The target was protein ApaG.

Target sequence: MKRGRNRPATTRRPRMTSHRPDPTGALFVNEDARIRVSIRAIFLEDQSRPEERHFVWAYQVRIENVGQVTAQLMMRTWTITDGNGHVQHVHGPGVVGEQPVLDPGDAFEYTSGTPLETPSGFMTGIFHMVAVDSGEEFDVPTPGFSLDSPHADQRRH

Starting minibinder: MSSKELQELFIDQLSELAPVKDKISDEEIYREFMEAMIALAPEVDPDELRRMAVSLVRDIRRL

All structures and binding effects described here came from computational prediction, not from laboratory measurement.

## Step 1: Leu14 to Met, Leu63 to Arg

The binder's Leu14 rested against target Thr111, while its terminal Leu63 touched target Ile42 and Gln60 and made a backbone hydrogen bond to Arg40. Predicted affinity after both mutations was greatly reduced from the start. No reliable binding position emerged, and neither mutation could be blamed alone.

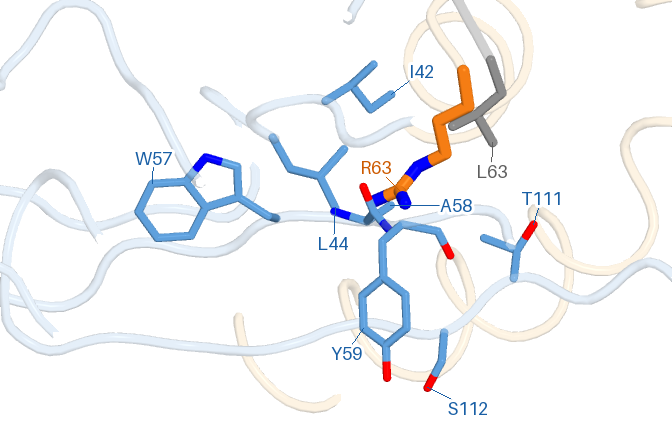
Leu63 to Arg overlaid on the earlier pose near target Ile42 and Thr111, with the old side chain gray, the new orange and target residues blue. Throughout, dashed lines are the polar contacts of just the one model drawn; the text goes by what most predictions agree on, which may be fewer bonds.

## Step 2: Asp59 to Tyr

Asp59, in binder helix 3, lay against target Ile42 and Leu44. Put simply, tyrosine made the binder stick far less tightly in the prediction. The complex became uncertain, perhaps because the ring lacked room.

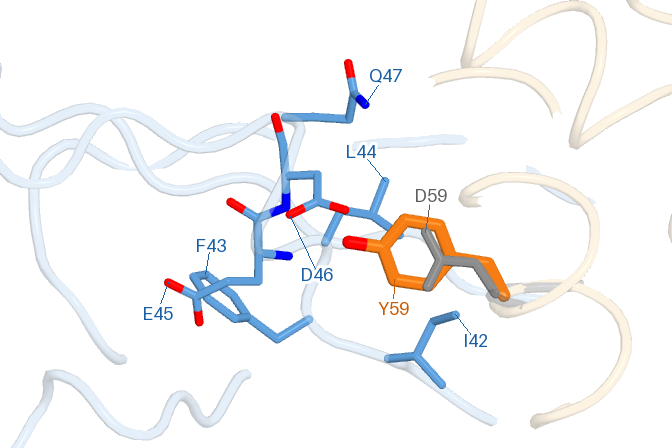
Asp59 to Tyr overlaid on the earlier pose, near target Ile42 and Leu44.

## Step 3: Leu14 to Ile

Leu14, in binder helix 1, touched target Thr111. With isoleucine in place, predicted binding fell sharply. Ile14 kept that contact and, like binder Phe10, now reached target Leu44, so lost contacts were no explanation. Branching next to the backbone may have suited the helix poorly.

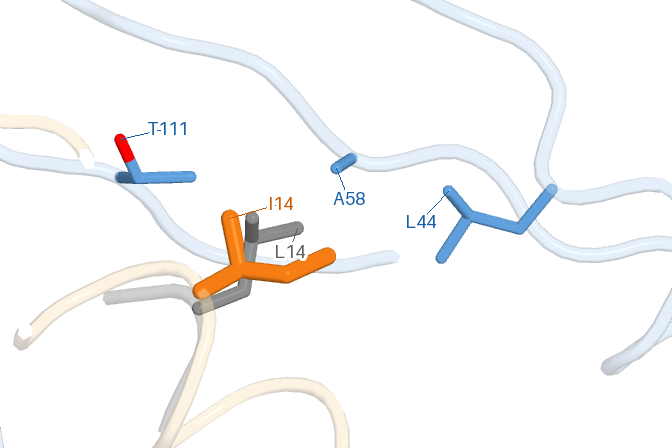
Leu14 to Ile, with target Leu44, Ala58 and Thr111.

## Step 4: Ile11 to Thr

Ile11, in binder helix 1, sat against target Ser112. Here is what threonine did: it greatly lowered predicted affinity. The binder could not be placed reliably, suggesting that a smaller, polar residue was a poor substitute for nonpolar packing.

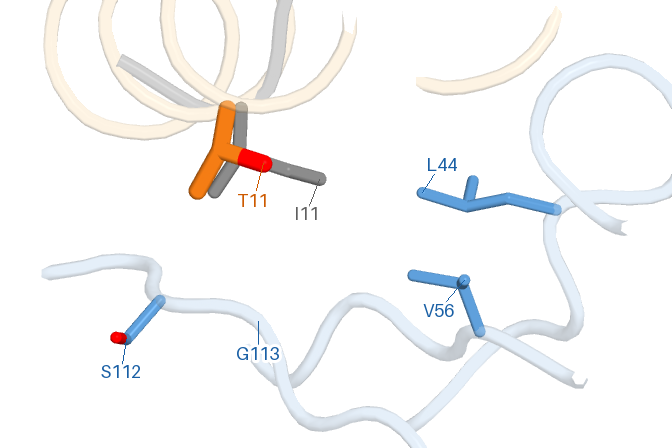
Ile11 to Thr overlaid on the earlier pose, near target Val56 and Ser112.

## Step 5: Glu8 to Trp

Glu8, in binder helix 1, had no lasting target contact. Once it became tryptophan, predicted recognition improved greatly, making this the best design so far. Trp8 had no lasting contact either, but the binder moved: its Phe10 met target Leu44, and its Arg62 formed a backbone hydrogen bond with target Gly25. The benefit may have been indirect.

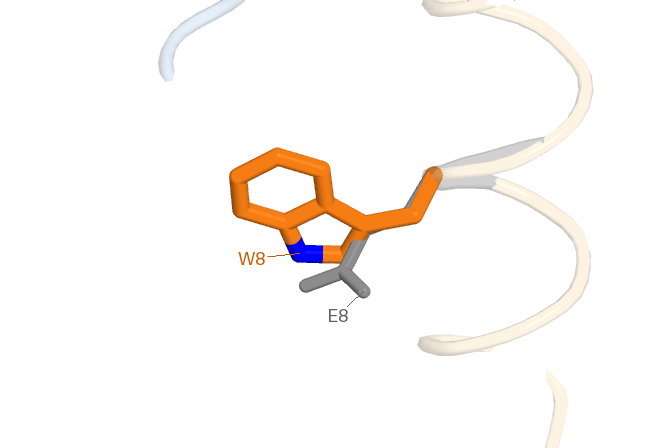
Glu8 to Trp, with the old binder overlaid on the new pose and no target residue close enough to draw.

## Step 6: Asp12 to Glu

Asp12, in binder helix 1, made no consistent target contact. Predicted affinity after the mutation was essentially unchanged, and Asp12 stayed. The pose shifted, but glutamate kept the negative charge and likewise found no steady partner.

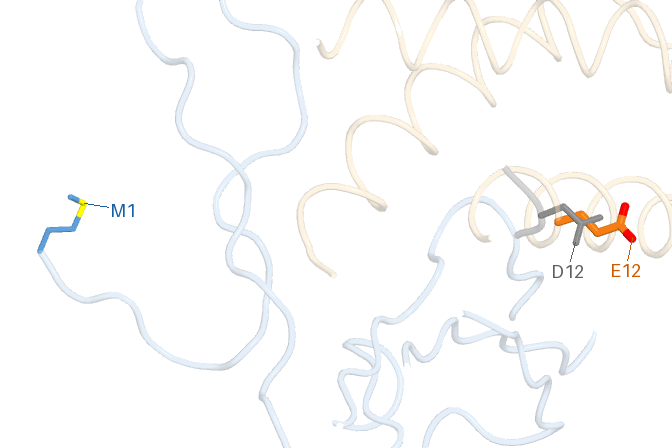
Asp12 to Glu, with target Met1.

## Step 7: Asp12 to Leu

The same unpartnered binder aspartate became leucine. Put simply, the binder was predicted to stick far less tightly. It shifted, and Leu12 made no steady contact, leaving the loss unexplained by its contacts. Since glutamate was tolerated, this position may prefer an acidic or polar residue.

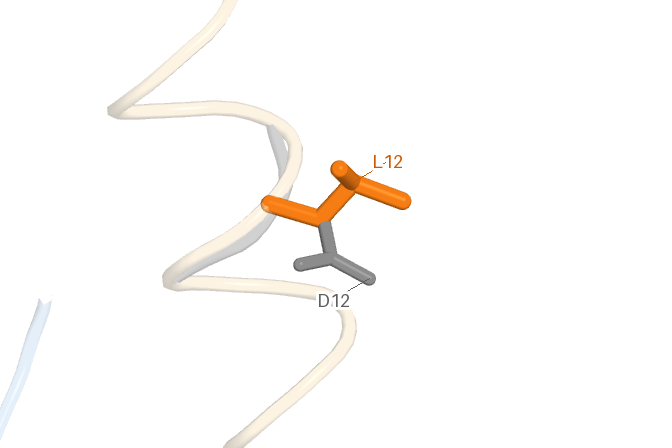
Asp12 to Leu, with the old binder overlaid on the new pose and no target residue close enough to draw.

## Step 8: Arg50 to Lys, Ser55 to Glu

In binder helix 3, Arg50 had no regular target partner, while Ser55 touched and hydrogen-bonded to target Asp46. With both mutations in place, predicted binding fell steeply. No dependable pose remained. Repulsion between Glu55 and target Asp46 was plausible, though neither mutation was tested alone.

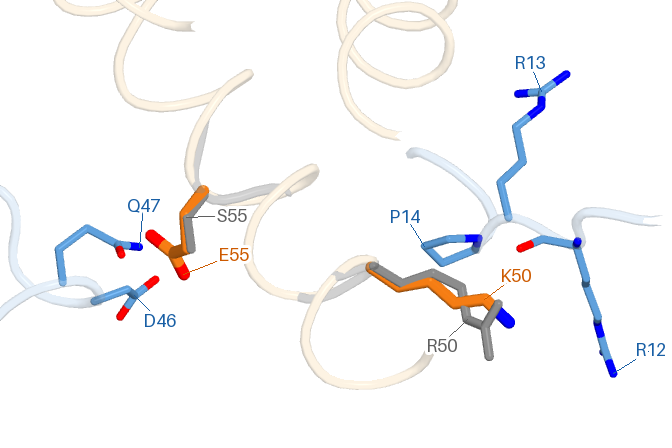
Ser55 to Glu and Arg50 to Lys overlaid on the earlier pose, with target Arg13, Asp46 and Gln47.

## Step 9: Arg62 to Leu

Arg62, in binder helix 3, touched target Asp22 and Ile42 and hydrogen-bonded to the backbones of Gly25 and Phe43. Here is what leucine did: it lowered predicted affinity. In a shifted pose, Leu62 kept the target Ile42 and Gly25 contacts and traded Asp22 for Pro23. Its side chain could not hydrogen-bond to Phe43, which probably contributed.

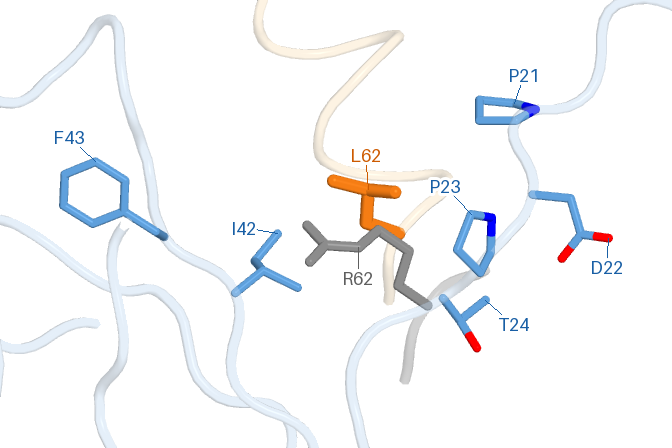
Arg62 to Leu, with target Asp22, Pro23, Ile42 and Phe43.

## Step 10: Gln7 to Ser

Gln7, in binder helix 1, touched target His54 and Val56, hydrogen-bonding to the histidine. Once it became serine, predicted recognition improved, giving a new best design so far. Ser7 still bonded to His54, and its shorter reach may have let the helix resettle. Binder Ser3, Lys4 and Trp8 gained contacts with target Glu52, His54 and Pro115, respectively, while binder Ser15 lost its packing against target Thr111, and Arg62 its bond to target Gly25.

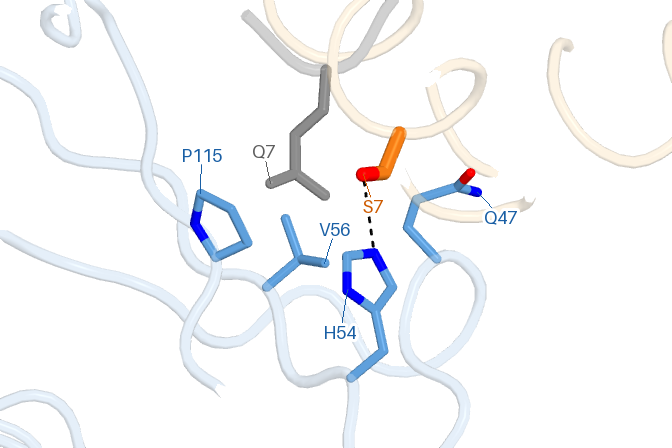
Gln7 to Ser, with target His54, Val56 and Pro115.

## Step 11: Met52 to Tyr

Met52, in binder helix 3, only grazed target Gln47. Predicted affinity after the mutation was reduced. Tyr52 hydrogen-bonded to target Arg49, but the accompanying shift in pose may have cost more than the bond gained.

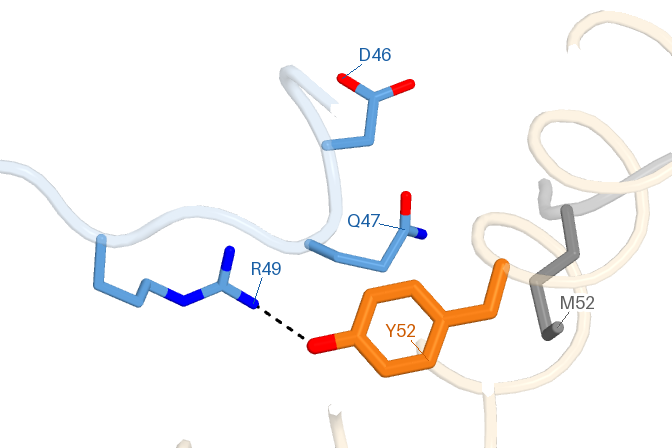
Met52 to Tyr, with target Asp46, Gln47 and Arg49.

## Step 12: Ser3 to Arg, Arg58 to Lys

Ser3, in binder helix 1, hydrogen-bonded to target Glu52, and Arg58, in helix 3, formed a salt bridge with target Asp46. Put simply, the pair made the modelled binder stick more tightly, and both were carried forward.

Lys58 preserved its bridge. Arg3 formed another with target Glu52 and lay against His54 and Arg49, despite the latter's like charge. As the pose shifted, binder Lys4 moved from target His54 to Pro115, and binder Trp8 spread onto target Gly113 and Thr114. These contacts probably helped, but the mutations' effects could not be separated.

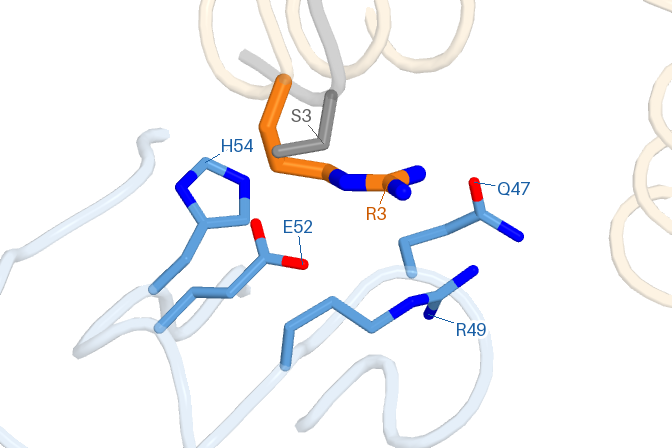
Ser3 to Arg, with target Arg49, Glu52 and His54.

## Step 13: Leu63 to Ala

The binder's terminal Leu63 now leaned on target Ile42 and Thr111. With alanine in place, predicted binding fell. Ala63 merely brushed those residues and Gln60, suggesting that a methyl group was too small to cover this patch of strands.

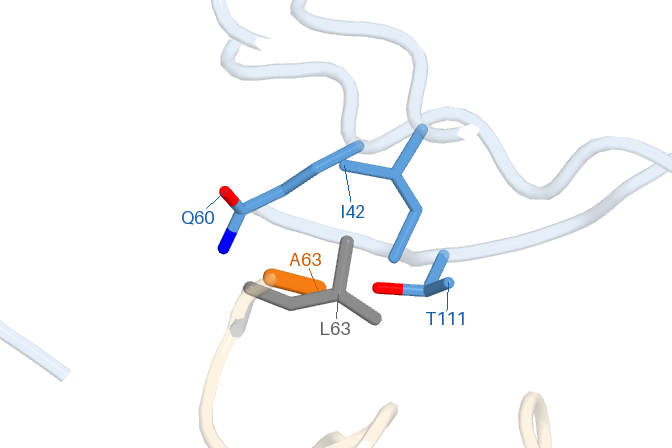
Leu63 to Ala, with target Ile42, Gln60 and Thr111.

## Step 14: Lys21 to Arg

Lys21, in a binder loop, scarcely reached target Gln60. Here is what arginine did: it left predicted affinity about the same, so Lys21 stayed. Arg21 formed a salt bridge with target Glu109, perhaps too exposed to water to add much.

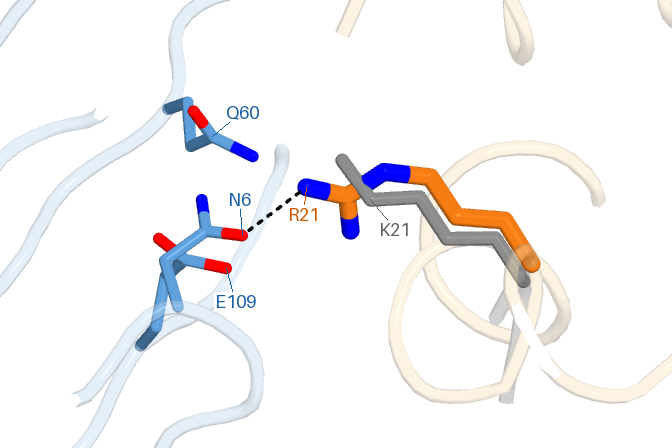
Lys21 to Arg, with target Gln60 and Glu109.

## Step 15: Trp8 to Thr, Ser55 to Lys

Binder Trp8 covered target Gly113, Thr114 and Pro115, while binder Ser55 hydrogen-bonded to target Asp46. Once both were mutated, predicted recognition deteriorated severely. Lys55 formed a salt bridge with Asp46, but Thr8 held no steady contact. Binder Arg3 lost its bridge to target Glu52, Ile11 left target Thr114, and Lys4 slipped from target Pro115 to His54. Losing the broad ring may have loosened helix 1, though Lys55 could also have contributed.

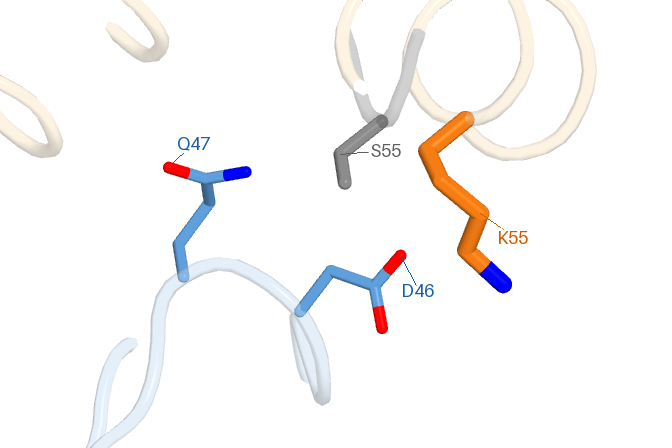
Ser55 to Lys, with target Asp46 and Gln47.

## Step 16: Phe10 to Tyr

Phe10, in binder helix 1, nestled against target Leu44 and Gln47. Predicted affinity after the mutation was roughly unchanged, and Phe10 stayed. Tyr10 made the same contacts, so its hydroxyl apparently added little.

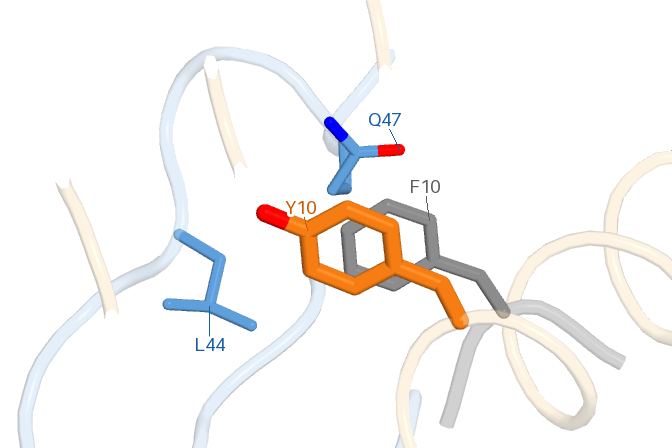
Phe10 to Tyr, with target Leu44 and Gln47.

## The resulting design

The best design overall carried Ser3 to Arg, Gln7 to Ser, Glu8 to Trp and Arg58 to Lys. It was predicted to bind far better than the start, with a confidently modelled interface.

Final sequence: MSRKELSWLFIDQLSELAPVKDKISDEEIYREFMEAMIALAPEVDPDELRRMAVSLVKDIRRL

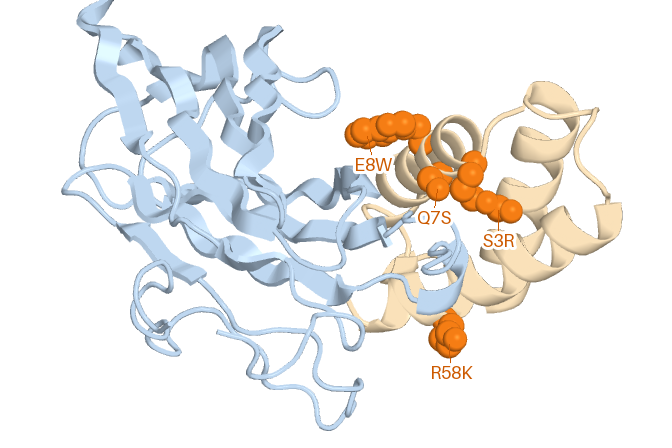
The whole final complex, with the target pale blue, the binder pale orange and side chains that differ from the start as orange spheres.

On binder helix 1, the predictions favored serine at position 7 beside target His54, tryptophan at 8 over target Gly113 to Pro115, and an aromatic ring at 10 against target Leu44 and Gln47. Nonpolar Ile11 and Leu14 covered the target strand around Thr111 and Ser112. Arginine at 3, facing target Glu52, was favored together with lysine at 58.

At the binder's other end, they favored Ser55 and a positive residue at 58 beside target Asp46, Asp59 against target Leu44, Arg62 bonding to the backbone of target Phe43, and a sizeable nonpolar residue at 63 on target Ile42.

They disfavored threonine at binder position 11, leucine at 12 or 62, isoleucine at 14, tyrosine at 52 or 59, and alanine at 63. Charged residues at 55 or 63 also fared poorly, but were tried only alongside other mutations.